# Editing a minibinder against a WGR domain-containing protein

The target was a WGR domain-containing protein from Chromatiaceae.

Target sequence, possibly a single domain of the protein: MYSWIQTEKSLYYQAHLIKDLFGDWTLVSSWGSIDARRGRVRTTGVSSYEAGLERIKAIDRRRRQHGYQCVQGLSTSPTGEKRR

Starting binder sequence: SLEELILARALEDFKIAIDAAEEEEIGESIAGILIENGVPPVEGKREARMLMKLYDAGEIDKDKLAELAHEYLKGYRAQ

Structure prediction before any mutation:
């Protein structure tokens, strides 16, 4: 649902909110190298959909600070501007 | 050698996780990489927690975190 790419390092990050089989909200995150085609996945529970969205917004802030741009979900950045 | 390739690949995996994961995901990734390369789960998780303690306290940076995880794996596999 939400995706970020760091083009210079060829890295990606993805986050997805799903409702699991027990009705609990779960944040599924994945990250890795696009060039090496290697990555990892994590699942973690969140207390609500709104709590999950706040985590995703915080992820977006940190990703933008590290030169990622959002390519799906919240908003797309037209450039990978450096942040200090 | 195969052992050198395994260790070089693990080093790359540590660096990718440290650079690409969120802060709360790094420790689990380090443990997972250690376990996937032969460290028993309890020992791998313990080492990852120890390294993350040093990292969170600011005693080591991201480069040193990757180096120390890699050196731990190398030493473990040399036994």
């Amino acid at each position: 649902m939400y995706s970020w790419i760091q083009t210079e390092k060829s890295l990606y990050y993805q986050a997805h909110l799903i409702k699991d089989l027990f009705g609990d909200w779960t944040l599924v995150s994945s990250w890795g190298s696009i060039d090496a085609r290697r990555g990892r996945v994590r699942t973690t529970g969140v207390s609500s959909y709104e709590a999950g969205l706040e985590r995703i917004k915080a992820i977006d802030r940190r990703r933008r600070q590290h030169g990622y741009q959002c390519v799906q979900g919240l908003s797309t950045s037209p450039t990978g501007e450096k942040r200090r | 050698s195969l052992e050198e390739l395994i260790l070089a690949r693990a080093l790359e995996d540590f660096k990718i996780a440290i650079d690409a994961a969120e802060e709360e995901e790094i420790g689990e990734s380090i443990a997972g990489i250690l376990i996937e390369n032969g460290v028993p789960p309890v020992e791998g998780k313990r080492e990852a927690r120890m390294l993350m303690k040093l990292y969170d306290a600011g005693e080591i940076d991201k480069d040193k975190l990757a180096e120390l995880a890699h050196e731990y794996l190398k030493g473990y596999r040399a036994q």

All structures and binding outcomes described here were predicted by computation, not measured.

## Contacts around target Trp31 and Arg42

Round 1 applied I16Y/E25A to the starting binder, the initial template. Binder Ile16 had rested against target Gly32 and Ser33, while binder Glu25 had hydrogen-bonded to target Tyr13 and Ser29 and lain against Tyr13, Trp31 and Arg42. The variant was predicted to bind far less tightly than the template and was dropped. No reliable bound arrangement emerged. Alanine cannot make glutamate's side-chain hydrogen bonds, and tyrosine may have been too bulky, so either edit could have been responsible.

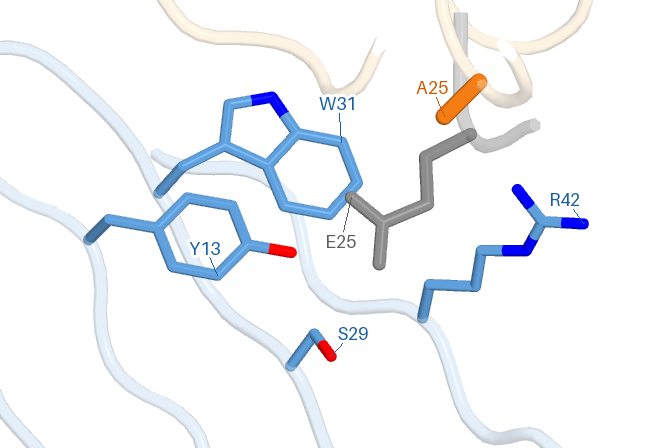
E25A beside target Tyr13, Ser29, Trp31 and Arg42, with the old side chain in gray, the new one in orange and target residues in blue. Here and below, any dashes link polar atoms that lie close in one sampled model; the discussion ignores those that don't recur across predictions.

Round 2 tried A17G/G32T. Binder Ala17 had only grazed target Trp31, and binder Gly32 had grazed target Arg40. Binding was expected to fall sharply, so the template stayed. The binder could not be placed with confidence, and the faint original contacts did not reveal which edit mattered.

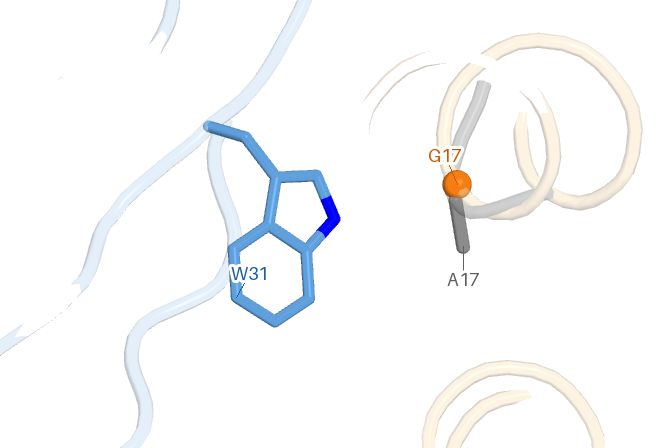
A17G on the binder's first helix, beside target Trp31.

Round 3 made the single edit K15R, where binder Lys15 had no consistent contact with the target. With this edit, predicted affinity held roughly steady, and the template was unchanged. Arg15 found no lasting partner either. Elsewhere, binder Glu24 gained a backbone hydrogen bond with target Arg42, and binder Ile33 stopped packing against target Arg40. Exchanging positive residues outside the contact surface probably changed little.

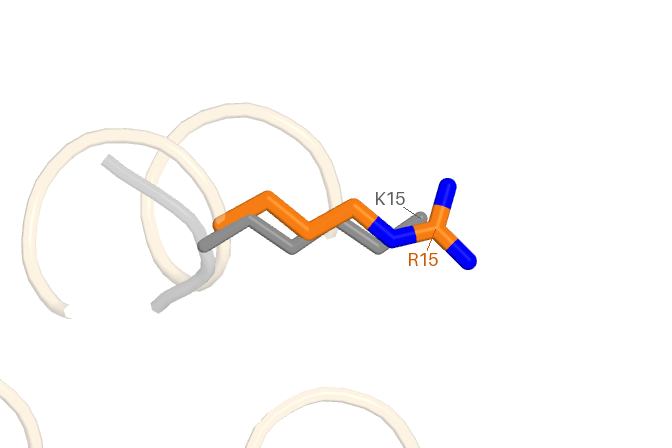
K15R, with no target residue near enough to be drawn.

Round 4 combined A20Y/E25L. Binder Ala20 had nestled against target Leu11 and Trp31, with a backbone hydrogen bond to Arg63, and binder Glu25 had bonded to target Tyr13 and Ser29. Modelled binding deteriorated severely, and the pair was discarded. There was no dependable complex to inspect. A tyrosine ring might not fit where a methyl group had sat, and leucine offers nothing to the target's hydroxyl groups.

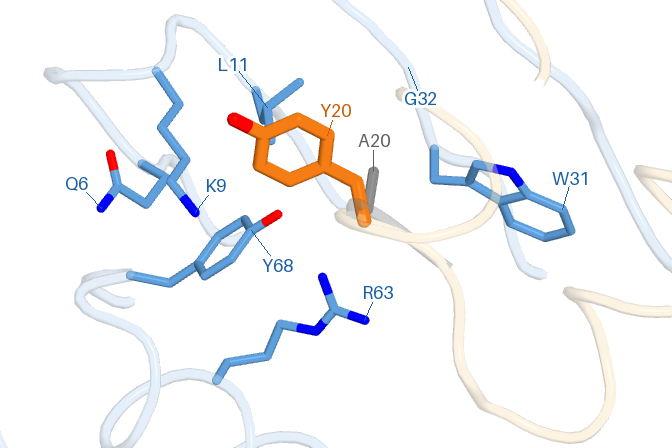
A20Y laid onto the template's pose, among target residues including Leu11, Trp31, Arg63 and Tyr68.

Round 5 shortened two side chains with E25D/I33V. Binder Glu25 had reached target Tyr13 and Ser29, and binder Ile33 had leaned on target Arg40. Relative to the template, the edits seemed to strongly disfavor complex formation in the prediction, and neither was kept. Asp25 touched target Trp31 and formed a salt bridge with Arg42, but lacked the earlier hydrogen bonds, while Val33 hardly reached target Arg40. Binder Ser29 gained a hydrogen bond to target Trp31, and binder Ala20 lost its packing with target Leu11. Reach therefore appeared to matter at one or both positions, even with the chemistry preserved.

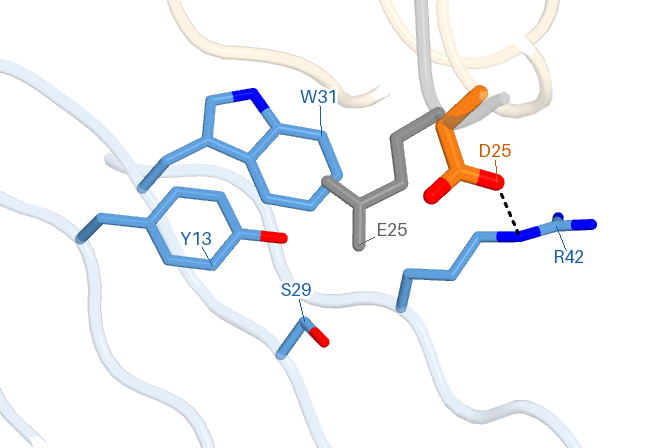
E25D with target Tyr13, Ser29, Trp31 and Arg42.

## Along target Arg40, Arg42 and Arg63

Round 6 tested G32T alone, at the binder glycine that skimmed target Arg40. The interface was computed to bind far worse, and the edit was set aside. No trustworthy placement was found. Threonine's branched side chain may have been hard to accommodate in this template's second helix, though the contacts did not show why.

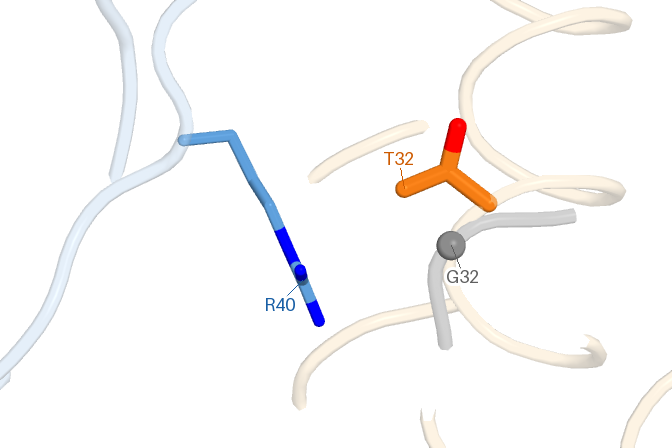
G32T on the binder's second helix, beside target Arg40.

Round 7 introduced E28Q. Binder Glu28 had lain along target Arg42 and formed a salt bridge with it. The variant was predicted to bind much less tightly than the template, which remained in place. Its position on the target was uncertain. Glutamine has nearly the shape of glutamate but no charge, so it probably gave up the salt bridge without supplying anything in exchange.

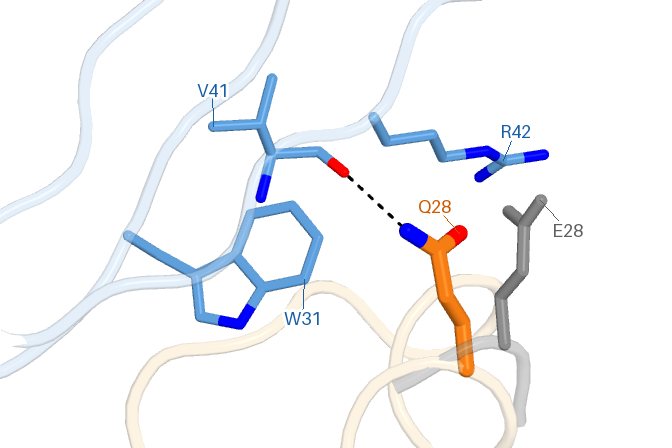
E28Q near target Trp31, Val41 and Arg42.

Round 8 paired A20Y/E36Q. Binder Ala20 had sat against target Leu11 and Trp31, and binder Glu36 had formed a salt bridge with target Arg40. The model expected binding to drop steeply, and the edits were abandoned. It produced no convincing complex. Crowding at position 20 and loss of charge at position 36 were both plausible causes.

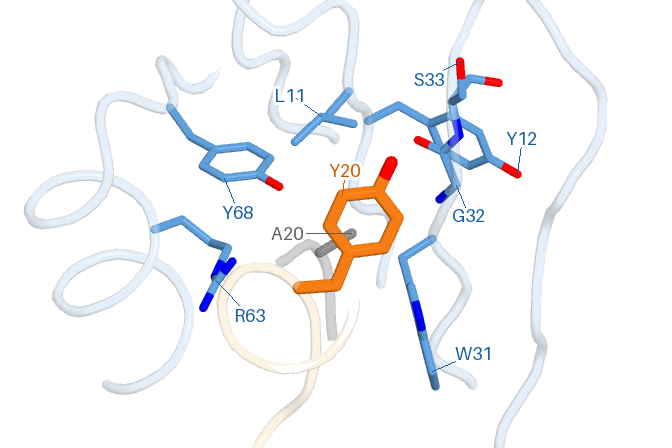
A20Y among target residues including Leu11, Tyr12, Trp31, Arg63 and Tyr68.

Round 9 placed E22L in the loop between the binder's first two helices. Glu22 had packed against target Tyr13 and Ile59 and made salt bridges with Arg62 and Arg63. With leucine there, predicted affinity fell a long way, so glutamate stayed. The binder no longer had a well-defined position. Leucine could in principle preserve the packing, which suggested that pairing with the arginines was the important part.

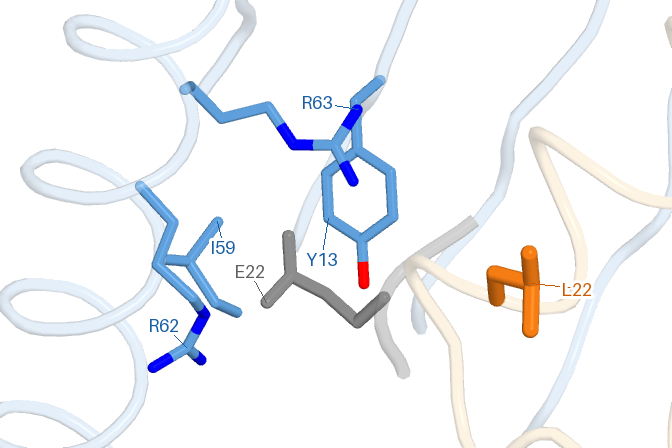
E22L laid onto the template's pose, with target Tyr13, Ile59, Arg62 and Arg63.

Round 10 added a methyl group through S29T. Binder Ser29 had lightly touched target Trp31 and Arg40. Computed binding deteriorated, and the edit was not retained. Thr29 packed against target Arg40, as did binder Ala17, which also gained a backbone hydrogen bond with target Trp31. However, binder Ala20 lost its packing with target Leu11. The extra bulk may have shifted the binder at a cost that the new contacts did not repay.

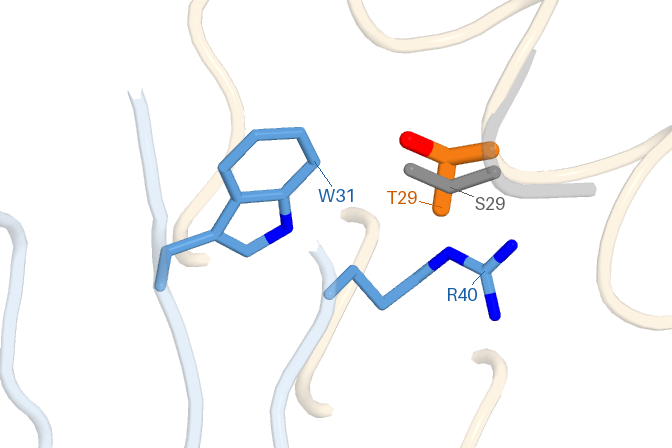
Binder edit S29T beside target Trp31 and Arg40.

Round 11 changed two neighbors with E24D/E25V. Binder Glu24 had just brushed target Arg42, whereas Glu25 had held its hydrogen bonds to target Tyr13 and Ser29. In the prediction, the pair appeared to weigh heavily against complex formation, and the template stood. No bound geometry could be trusted. Every replacement of Glu25 had accompanied a large predicted loss, which pointed to its long polar side chain, although it was never edited alone.

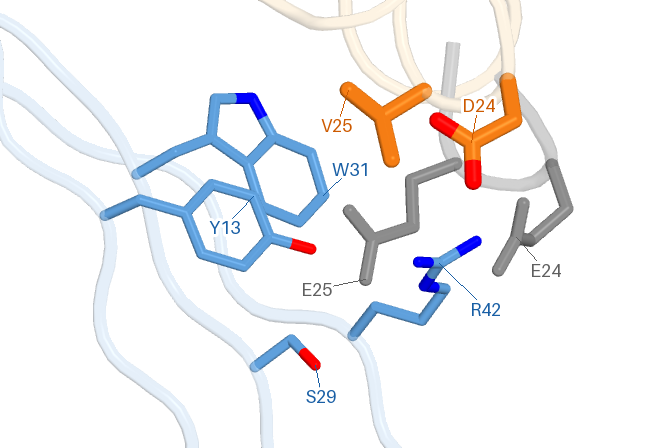
E24D/E25V with target Tyr13, Ser29, Trp31 and Arg42.

## From target Lys9 and Leu11 across to the arginines

Round 12 tried A17G/D19E. Binder Ala17 had grazed target Trp31, and binder Asp19 had made only glancing contact with target Lys9, Leu11 and Tyr68. The interface was predicted to bind better, and this variant became the template. Glu19 formed a salt bridge with target Lys9 and packed against Leu11. Gly17 still only skimmed target Trp31, to which binder Ser29 gained a hydrogen bond. Glutamate's extra methylene plausibly brought the charge within reach of the lysine, but the two edits were not tested separately.

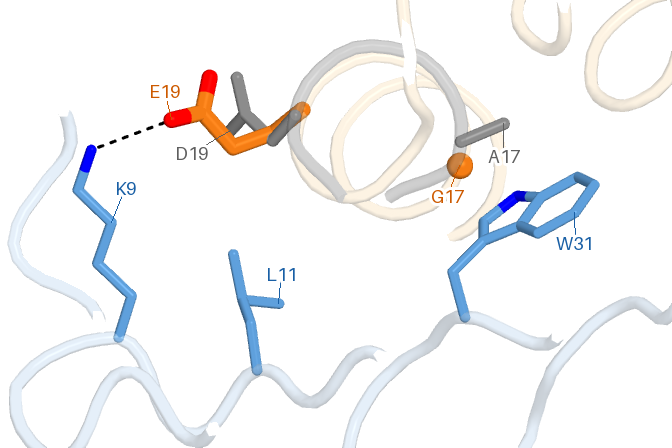
A17G/D19E with target Lys9, Leu11 and Trp31.

Round 13 applied D13E/A20L to this new template. Binder Asp13 had formed a salt bridge with target Arg38, and binder Ala20 had touched target Trp31 and made a backbone hydrogen bond with Arg63. The variant was modelled as binding far less tightly and was dropped. Its docking was unresolved. Leucine may have crowded the site, as suspected for tyrosine, or the longer acid may have misaligned the salt bridge.

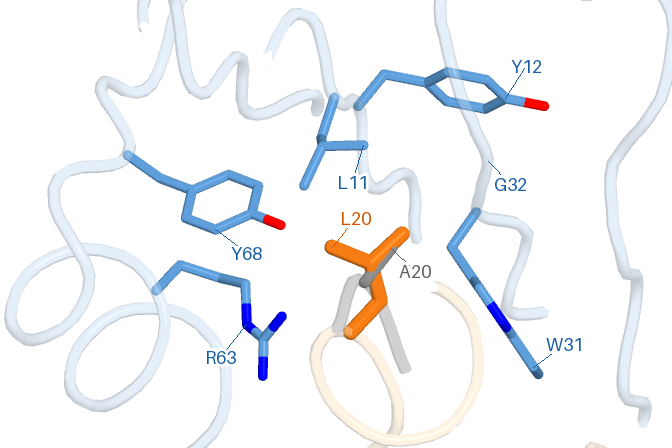
A20L among target residues including Leu11, Trp31, Arg63 and Tyr68.

Round 14 returned to G32T, now alongside Gly17 and Glu19. Binder Gly32 had still made only marginal contact with target Arg40. Binding was expected to fall markedly, and the template kept its glycine. This time Thr32 could be seen resting against target Arg40, but that added contact did not explain the loss.

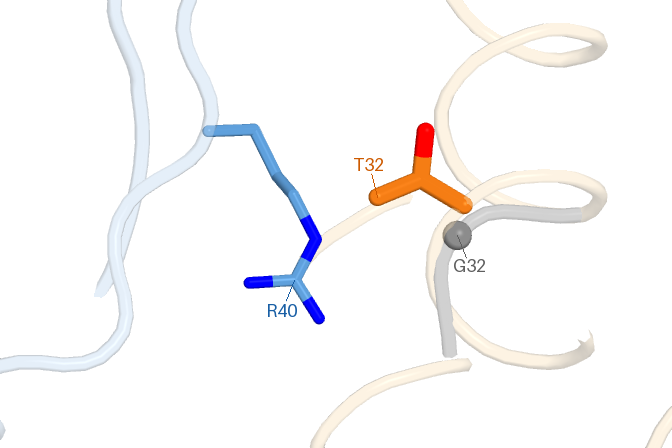
G32T with target Arg40.

Round 15 tested E24A/I33L. In this template, binder Glu24 and Ile33 had scarcely touched target Arg42 and Arg40, respectively. With both edits present, predicted affinity fell, and neither was carried forward. Ala24 made a backbone hydrogen bond with target Arg42, and Leu33 remained at the fringe of target Arg40. Removing a negative charge near so many arginines might have hurt, but the contacts gave no clear answer.

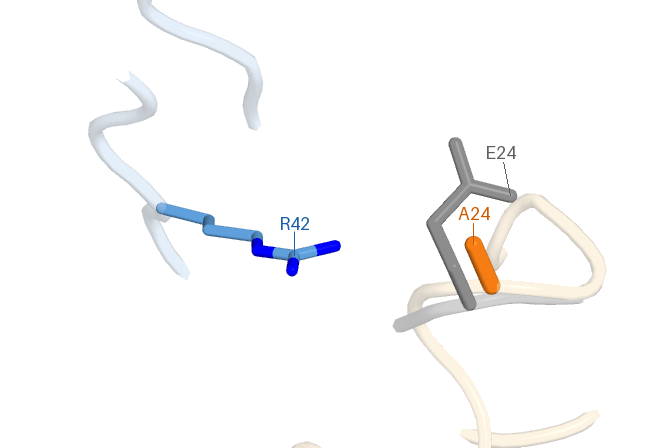
E24A beside target Arg42.

Round 16 combined D13E/E22R. Binder Asp13 had paired with target Arg38, and binder Glu22 with target Arg62 and Arg63. Modelled binding deteriorated greatly, so the template was left alone. No credible complex resulted. Arg22 would bring a positive charge toward the target's arginines and, like leucine earlier, could not keep those salt bridges. D13E may also have contributed.

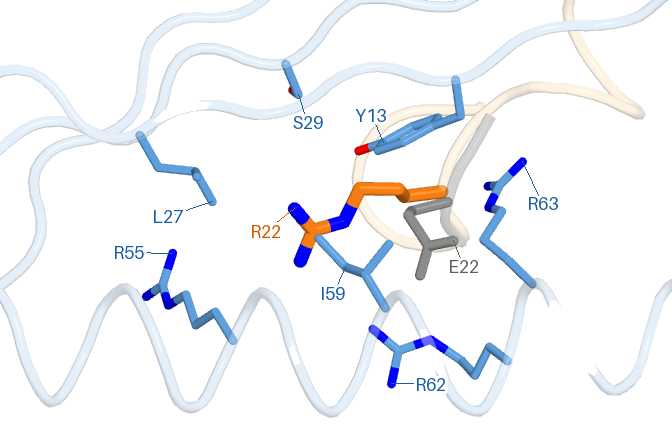
E22R laid onto the template's pose, near target residues including Tyr13, Arg55, Ile59, Arg62 and Arg63.

Round 17 tried D13H/A20L, again changing the binder aspartate paired with target Arg38 and the alanine against target Trp31. Relative to the template, the edits were predicted to strongly disfavor the complex and were discarded. The binding mode remained uncertain. A mostly neutral histidine would probably lose the salt bridge. Every enlargement of Ala20 had also fared badly, though always with a second edit that could share the blame.

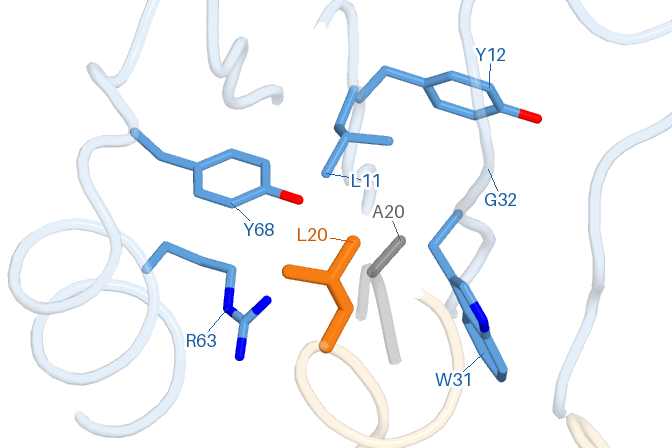
A20L with target Leu11, Tyr12, Trp31, Gly32, Arg63 and Tyr68.

## The second helix and the target's Arg40 to Arg42 strand

Round 18 introduced E28W. Binder Glu28 had both packed against target Arg42 and paired with its charge. The interface was computed to bind better, and Trp28 joined Gly17 and Glu19 in the template. Tryptophan kept the packing against target Arg42 without the salt bridge. A broad aromatic ring can interact favorably with arginine's flat, positive end, which may explain why tryptophan made up for the missing charge when glutamine, on the earlier template, had not.

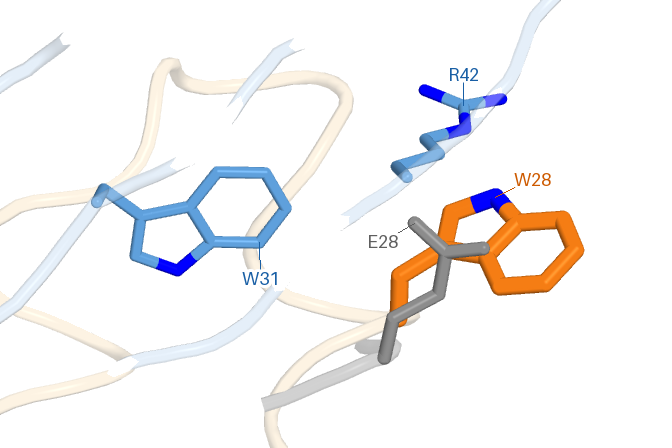
E28W beside target Trp31 and Arg42.

Round 19 paired K15R/G32T. Binder Lys15 had lacked a steady partner, and binder Gly32 had grazed target Arg40. With these edits, predicted affinity rose, and both were kept. Arg15 still made no consistent contact, but Thr32 hydrogen-bonded to target Arg40. Binder Ser29 also packed against that arginine, and binder Glu12 regained a salt bridge with target Arg38 that the starting design had made.

G32T alone had twice caused large predicted losses, and K15R alone had made little difference. Perhaps Trp28, one helical turn away, altered the fit enough for the threonine hydroxyl to find its partner. A role for Arg15 could not be excluded, since neither edit was tried alone on this template.

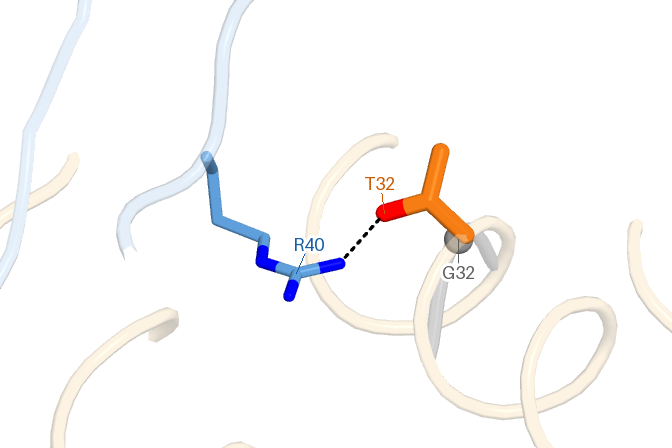
G32T shown next to target Arg40.

## The whole interface

The best design came from round 19 and carried K15R/A17G/D19E/E28W/G32T. It was predicted to bind far better than the starting binder, with a confidently modelled interface. In that complex, binder Trp28 lay against target Trp31 and Arg42 and hydrogen-bonded to the backbone of Val41, while binder Gly17 made a backbone hydrogen bond with target Trp31.

Final binder sequence: SLEELILARALEDFRIGIEAAEEEEIGWSIATILIENGVPPVEGKREARMLMKLYDAGEIDKDKLAELAHEYLKGYRAQ

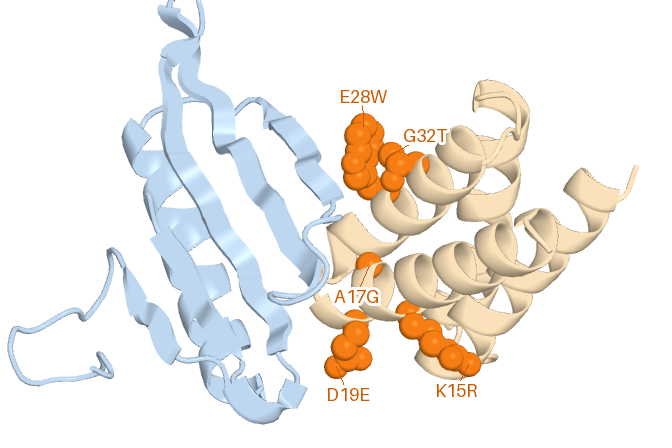
The whole final complex, with the target in pale blue, the binder in pale orange and the side chains that differ from the start as orange spheres.

The predictions favored a binder that met this target's positive charges with well-placed acids. Binder Glu22, facing target Arg62 and Arg63, had the most direct support. Binder Glu19 paired with target Lys9, binder Glu12 and Asp13 with target Arg38, and binder Glu36 with target Arg40, although their separate contributions were not isolated. Binder Glu25 appeared to need both its length and its polarity to reach target Tyr13 and Ser29.

Around target Trp31, the favored design kept small residues at binder positions 17, 20 and 21, serine at 29 and a large aromatic at 28. It retained Ile16 and Ile33 for packing, and accepted Thr32 only in the company of Trp28 and Arg15. The predictions argued against bulk at binder position 20, branching at 29, removing the acid at 22, shorter or nonpolar residues at 25, and neutralizing position 28 without supplying another way to hold target Arg42.